Biochemist: The target is the sulfur carrier subunit of molybdopterin synthase from Geobacteraceae: MQIKVKLYASLRRQKFDEADWEITPDQKIASIVEQLGLARQDVGTVLVNGLHAGWDETVADGDVVSLLPRMGGG

The starting binder is a nanobody: EVQLVESGGGLVKPGGSLRLSCAASGFTISTYYMAWFRQAPGKEREFVSAITTLGNKSYADSVKGRFTISRDNAKNSLYLQMNSLRAEDTAVYYCAAGRVSDDGSLQNYWGQGTLVTVSS

Structure prediction before any mutation:
């Protein structure tokens, strides 16, 4: 299945601004963040389709996951 | 010592194919987010493709359907198969590896790059 991941500000360093990802089903947001080489402590806000989401929530096909850093950097 | 060494670049005509390789030493790629970037003359470095530790893949819109990323953990190497090459694919291509250490800090490595020129 496919999701779109959007990274903001300092999270973009050495990665991407936004990209489509082919993933296996039933992946939690925590697993996606870890796989991308990001630390949970560096992520201030997670949005799925524009709505706040928790680490234990799973993503569905076509979801847009936005990861915003803690304000003030990295 | 950590090292990423790209190879496989060269001159190719539009519509042609190339396969880039990135050999890693000093670490095992299986636990790393691995990616390809490229930098064309006069432009900023841009994302091309990536593969996660679980084998999930991503491609920039400009290369979808033409490029394929893969990894071979036994050879400790990352690959980029580039088909249907276009002039706008001309760039230096870089291999990158990234992981978060136990204390939350980022461990990121870059290769030196390999030049791909697509010209008629």
């Amino acid at each position: 299945m496919q999701i779109k991941v959007k990274l903001y500000a300092s999270l973009r360093r050495q990665k991407f601004d936004e990209a489509d990802w082919e993933i296996t089903p039933d992946q939690k947001i925590a697993s996606i963040v870890e796989q991308l080489g990001l630390a949970r402590q560096d992520v201030g806000t997670v949005l799925v389709n524009g709505l706040h989401a928790g680490w234990d929530e799973t993503v569905a096909d076509g979801d847009v996951v936005s990861l915003l850093p803690r304000m003030g950097g990295g | 010592e950590v090292q990423l060494v790209e190879s496989g670049g060269g001159l190719v005509k539009p519509g042609g194919s190339l396969r880039l390789s990135c050999a890693a030493s000093g670490f095992t790629i299986s636990t790393y987010y691995m990616a390809w970037f490229r930098q064309a003359p006069g432009k900023e470095r841009e994302f091309v493709s990536a593969i996660t530790t679980l084998g999930n893949k991503s491609y920039a819109d400009s290369v979808k359907g033409r490029f394929t990323i893969s990894r071979d953990n036994a050879k400790n190497s990352l690959y980029l198969q580039m088909n249907s090459l276009r002039a706008e694919d001309t760039a230096v291509y870089y291999c990158a590896a990234g992981r978060v250490s136990d204390d939350g800090s980022l461990q990121n490595y870059w290769g030196q790059g390999t030049l791909v020129t697509v010209s008629s």

Where do they meet?

Structural biologist: Numbering sequentially along each chain, the binder's CDR2 lies along the target strand carrying Trp21 and Glu22 and reaches Gln35 on a helix. CDR1 also touches target Trp21, CDR3 meets the Gly37 to Ala39 loop, and the framework covers Gln14 to Phe16. All structures and binding changes here are computed, not measured. Each mutant is made from the current lead, the best design so far, and replaces it only if predicted to bind better.

Biochemist: If we swap in Ala50Trp, does the binder hold on any differently?

Structural biologist: Yes, it is predicted to lose some hold. Ala50 in CDR2 rests against target Trp21, and the mutant has no reliable placement. There is probably too little room for an indole.

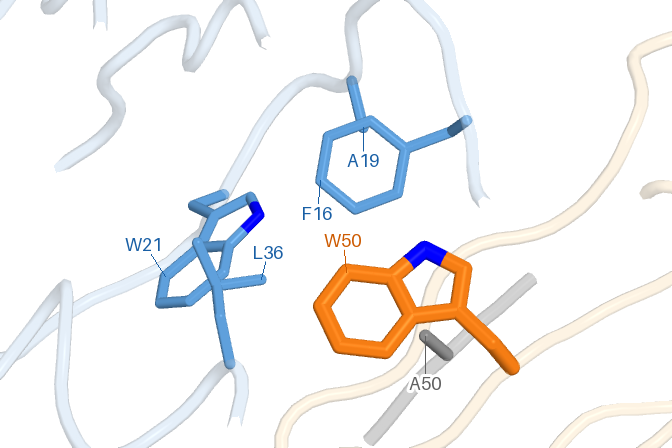
Ala50Trp, with the old side chain gray, the new one orange, and target Phe16, Ala19, Trp21 and Leu36 blue. Each close-up shows one of several predicted models, with close polar atoms joined by dashes; a bond that most other predictions lack is treated as absent in the text.

Biochemist: Does Lys57Tyr bind more tightly than the current lead?

Structural biologist: Yes, far more tightly in the prediction, and it becomes the current lead. This CDR2 position keeps its backbone hydrogen bond to the backbone of target Glu22, and tyrosine also lies against that residue. The ring plausibly shields and reinforces the pairing.

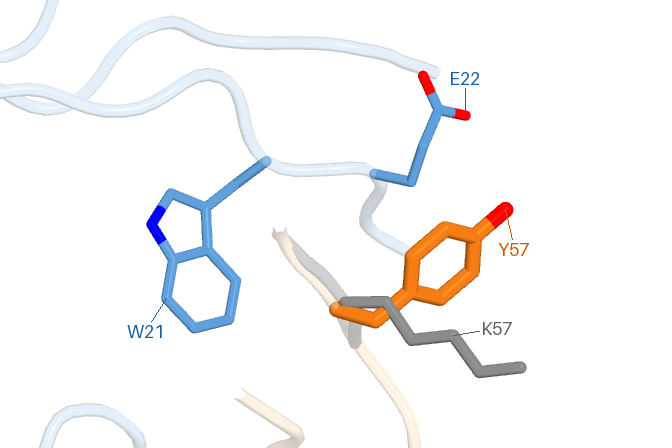
Lys57Tyr beside target Trp21 and Glu22.

Biochemist: What does Tyr57Pro do to affinity?

Structural biologist: It sharply reduces predicted affinity, leaving no trustworthy pose. Proline lacks an amide hydrogen and constrains the backbone, so it likely spoils the pairing with target Glu22 as well as removing the aromatic contact.

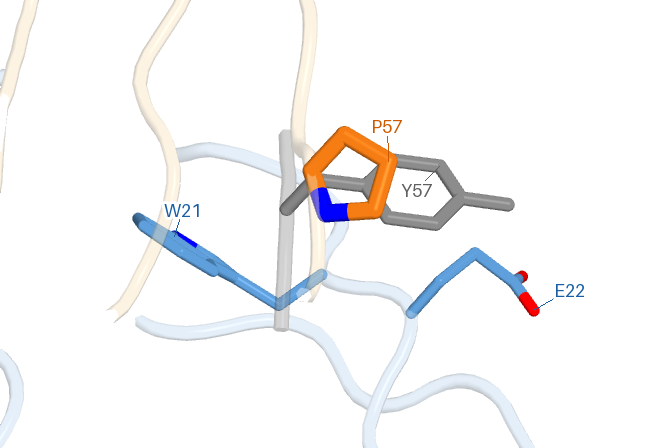
Tyr57Pro overlaid on the earlier pose, with target Trp21 and Glu22.

Biochemist: Would you call Leu54Tyr a stronger or weaker binder?

Structural biologist: Weaker, as modelled. Like leucine, tyrosine at this CDR2 position touches target Gln35. Its backbone adds a hydrogen bond there, and binder Asn56 gains one to target Gln27, so the contacts don't explain the loss.

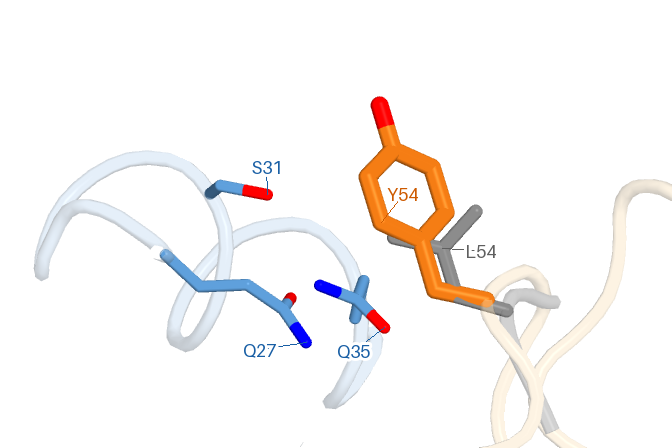
Leu54Tyr near target Gln27, Ser31 and Gln35.

Biochemist: Does Asn56Asp change the binder's hold?

Structural biologist: Yes, the predicted hold is much weaker. Asn56 in CDR2 touches target Ile23 and hydrogen-bonds to Gln35 and the Thr24 backbone. The mutant's placement is uncertain, but partly burying a charge may be costly here.

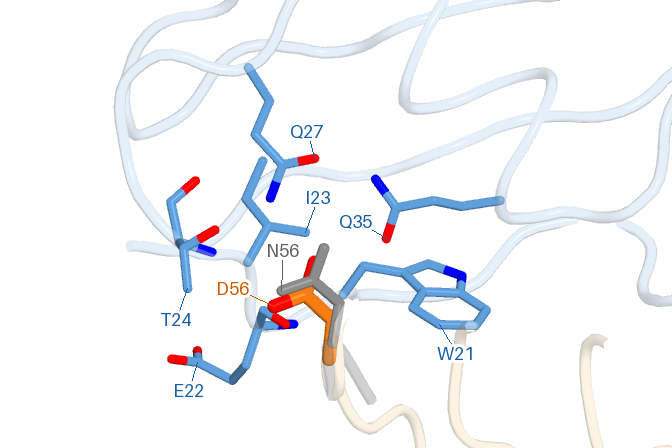
Asn56Asp overlaid on the earlier pose, near target Ile23, Thr24 and Gln35.

Biochemist: Does Leu106Phe bind more tightly?

Structural biologist: No, computed binding is far weaker. Leu106 in CDR3 only grazes target Gly37, Ala39 and Asp42, whereas phenylalanine settles against target Lys15. Binder Tyr33 loses its own contact with that lysine, and binder Gly104 its backbone hydrogen bond to target Gln41. The ring seems to displace useful neighbours.

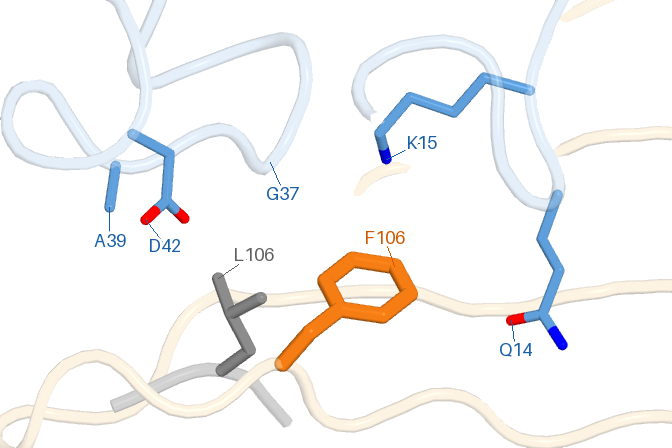
Leu106Phe with target Lys15, Gly37, Ala39 and Asp42.

Biochemist: How does Tyr33Asp affect affinity?

Structural biologist: Predicted affinity falls steeply. Tyr33 in CDR1 nestles against target Lys15, Trp21 and Leu36. No dependable pose emerges with aspartate, which is presumably too short and polar for that largely greasy surface.

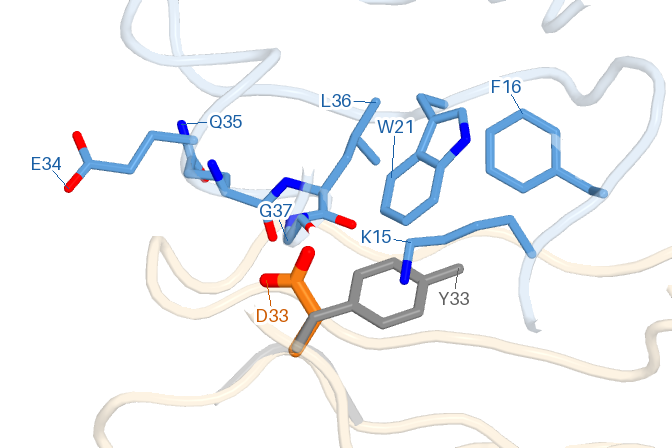
Tyr33Asp overlaid on the earlier pose, near target Lys15, Trp21 and Leu36.

Biochemist: Is Ser58Met stronger or weaker?

Structural biologist: Much weaker, by prediction. Ser58 in CDR2 sits against target Trp21 and hydrogen-bonds to the Asp20 backbone. The mutant can't be placed with confidence; I suspect methionine is too long to fit beside the strand.

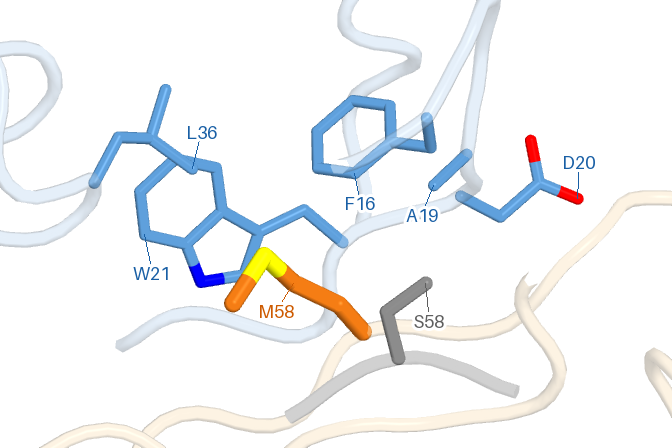
Ser58Met near target Ala19, Asp20 and Trp21.

Biochemist: With Val100Leu, does the binder hold on differently?

Structural biologist: Yes, it is expected to hold far less well. Val100 in CDR3 fits against target Gly37, Leu38 and Ala39, while leucine keeps only Ala39. Binder Tyr33 also loses target Lys15, and binder Gly104 loses target Gln41, suggesting that the longer side chain shifts the loop.

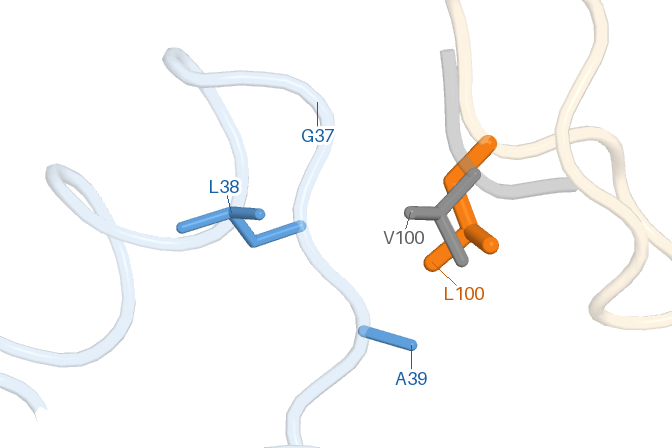
Val100Leu beside target Gly37, Leu38 and Ala39.

Biochemist: Does Tyr33Arg/Leu54Gly bind more tightly than the current lead?

Structural biologist: No, modelled binding is far weaker, with no convincing pose. The binder gives up both the ring against target Trp21 and Leu36 and the leucine against Gln35. Lost nonpolar contact is a likely cause, but I can't divide the blame.

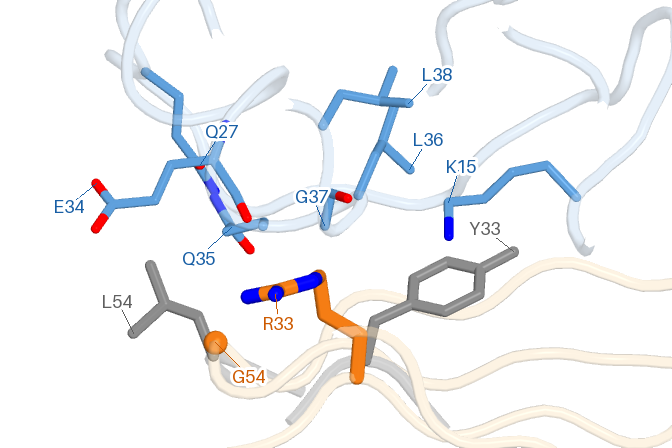
Tyr33Arg/Leu54Gly overlaid on the earlier pose, near target Lys15, Gln35 and Leu36.

Biochemist: What does Tyr57Lys/Ser58Ala do to affinity?

Structural biologist: It greatly reduces computed affinity. Lysine keeps the backbone pairing with target Glu22 but lacks the ring's contact. Alanine still touches target Trp21 but loses the bond to Asp20. Undoing the earlier tyrosine gain could explain the drop, so this says little about alanine.

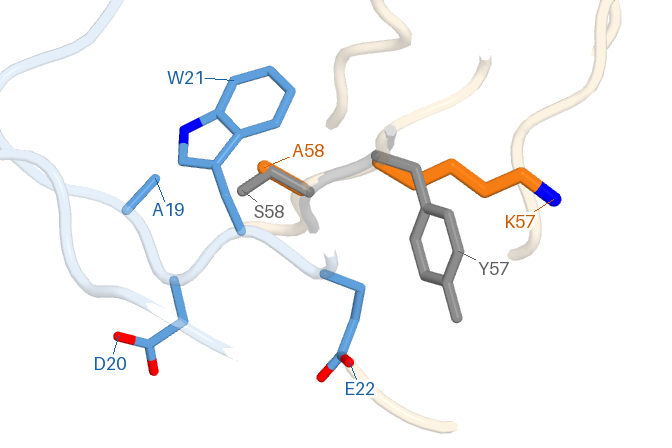
Tyr57Lys/Ser58Ala along target Ala19 to Glu22.

Biochemist: Would Tyr57Lys/Gly104Val be stronger or weaker?

Structural biologist: Far weaker in the prediction, and its placement is unreliable. The tyrosine is gone again, which may suffice. Valine might also restrict the CDR3 backbone where Gly104 bonds to target Gln41, but that effect isn't isolated.

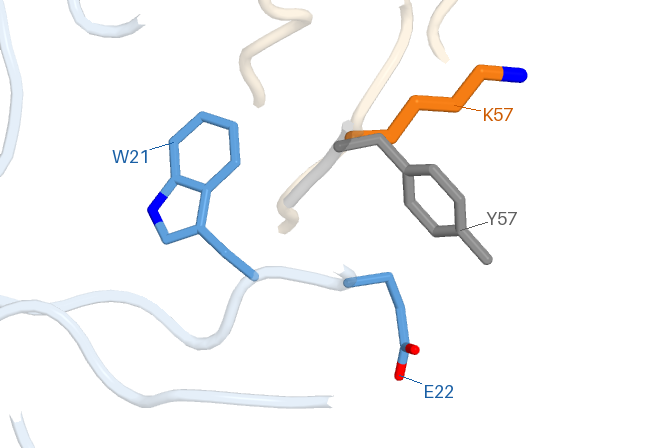
Tyr57Lys beside target Trp21 and Glu22.

Biochemist: If we swap in Asn56Phe, does the hold change?

Structural biologist: Yes, it is predicted to hold better, and joins Tyr57 in the current lead. Asparagine's hydrogen bonds go, but the ring spreads across target Trp21, Ile23, Thr24, Gln27 and Gln35. That last glutamine gains hydrogen bonds from binder Thr53 and the Leu54 backbone. Broader packing and new polar partners apparently outweigh the loss.

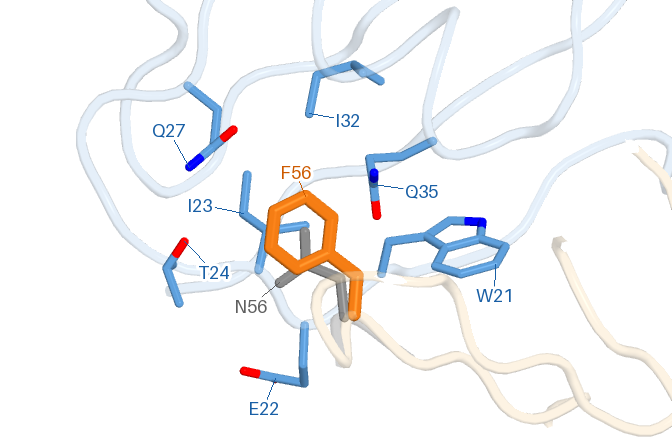
Asn56Phe among target Trp21, Ile23, Thr24, Gln27 and Gln35.

Biochemist: Does Thr53Asn/Asn108Leu bind more tightly?

Structural biologist: No, predicted binding is much weaker. In CDR2, Asn53 still hydrogen-bonds to target Gln35, but threonine's backbone bond is lost. In CDR3, Leu108 presses on target Gln14, which Asn108 only brushes in the current lead. Binder Tyr33 also loses target Lys15. Either mutation could be responsible.

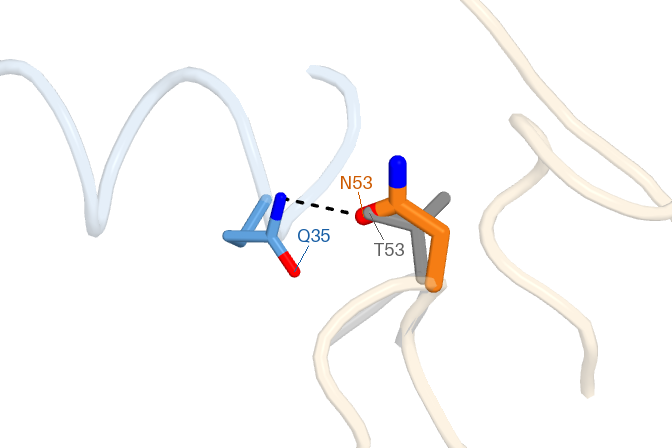
Thr53Asn beside target Gln35.

Biochemist: What happens to affinity with Phe56Val?

Structural biologist: It is predicted to drop heavily, and the pose becomes uncertain. Valine probably can't span the target surface from Trp21 to Gln35 as phenylalanine does, nor offer asparagine's hydrogen bonds. Being hydrophobic seems insufficient.

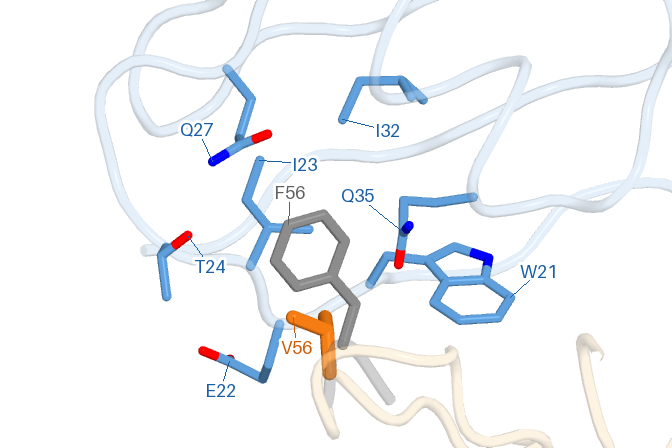
Phe56Val overlaid on the earlier pose, near target Trp21, Ile23 and Gln35.

Biochemist: Would you call Thr52Ala/Leu106Thr stronger or weaker?

Structural biologist: Weaker, as computed. Ala52 in CDR2 still touches target Gln35 but loses threonine's hydrogen bond to it and the contact with Trp21. Binder Thr106, like leucine, only skims the target. The contacts point toward position 52, though neither mutation is seen alone.

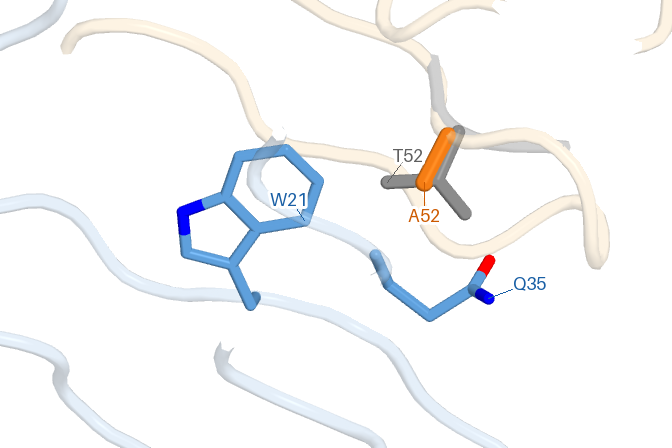
Thr52Ala with target Trp21 and Gln35.

Biochemist: Does Asn108Leu alone alter the hold?

Structural biologist: Yes, the modelled hold weakens. Both residues scarcely reach target Gln14, but binder Tyr33 again loses target Lys15, so the harm may be indirect. The drop is smaller than with Thr53Asn included, suggesting that mutation adds its own cost.

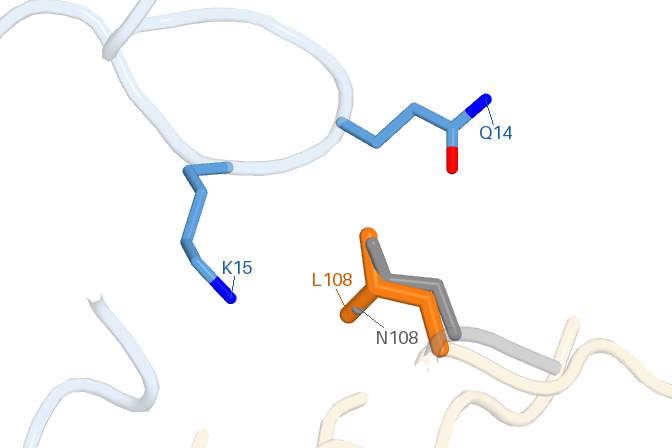
Asn108Leu near target Gln14 and Lys15.

Biochemist: Does Tyr57Arg/Asn108Tyr bind more tightly than the current lead?

Structural biologist: No, it is expected to bind far more weakly. Binder Tyr108 gains close contact with target Gln14 and a hydrogen bond to its backbone. Binder Arg57 keeps only the backbone pairing with target Glu22. That resembles lysine there, so I suspect the missing ring, though Tyr108 may contribute.

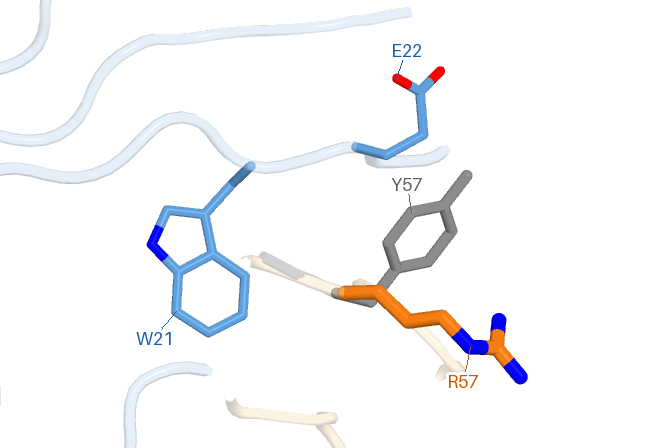
Tyr57Arg beside target Trp21 and Glu22.

Biochemist: What does Ser58Ala/Gly98Ser do to affinity?

Structural biologist: It raises predicted affinity, and both mutations enter the current lead. Alanine stays against target Trp21 while giving up the bond to the Asp20 backbone. In CDR3, Gly98 has no consistent target contact, whereas serine hydrogen-bonds to target Lys15. The new bond may outweigh the lost one, but the gain belongs to the pair.

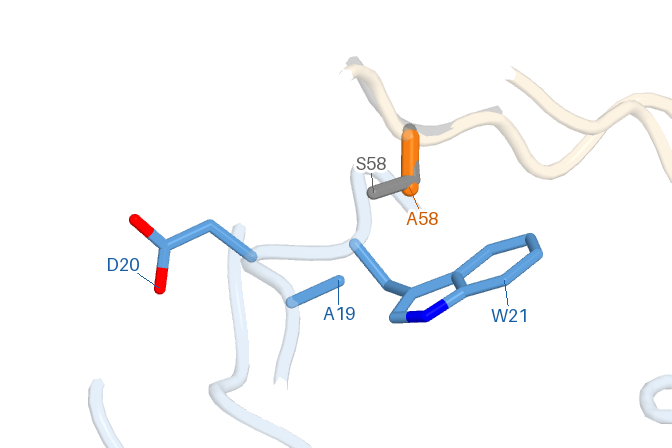
Ser58Ala beside target Ala19, Asp20 and Trp21.

Biochemist: Which design is best overall?

Structural biologist: Asn56Phe/Lys57Tyr/Ser58Ala/Gly98Ser, predicted to bind far better than the start, with a confidently modelled interface. Its sequence is: EVQLVESGGGLVKPGGSLRLSCAASGFTISTYYMAWFRQAPGKEREFVSAITTLGFYAYADSVKGRFTISRDNAKNSLYLQMNSLRAEDTAVYYCAASRVSDDGSLQNYWGQGTLVTVSS

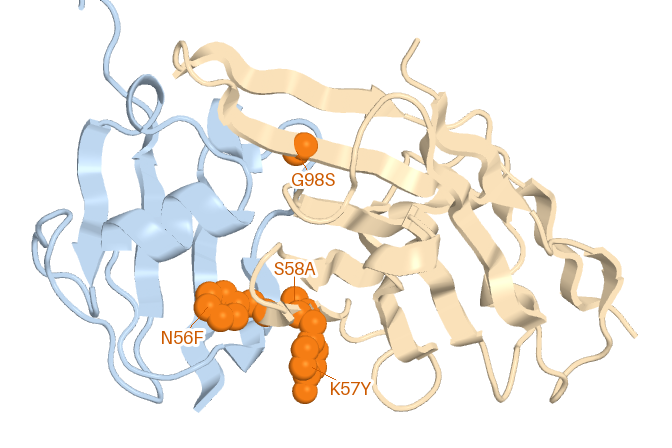
The final complex, with the target pale blue, the binder pale orange and side chains that differ from the start as orange spheres.

Biochemist: So what does this target want from a binder?

Structural biologist: The predictions favor aromatic side chains around target Trp21 and its strand: binder Tyr33, Phe56 and Tyr57, with the backbone at 57 free to pair with target Glu22. They favor small residues at binder positions 50 and 58, and threonines at 52 and 53 to hydrogen-bond with target Gln35. In CDR3, they favor Val100 against the target loop, Asn108 near target Gln14 and, at least together with Ala58, Ser98 reaching target Lys15.

On the binder, they argue against bulk at 50 or 58, aspartate at 33 or 56, valine at 56, proline or lysine at 57, and larger replacements at 54, 100 or 106. An added contact is no guarantee of better predicted binding, especially when neighbouring residues lose theirs.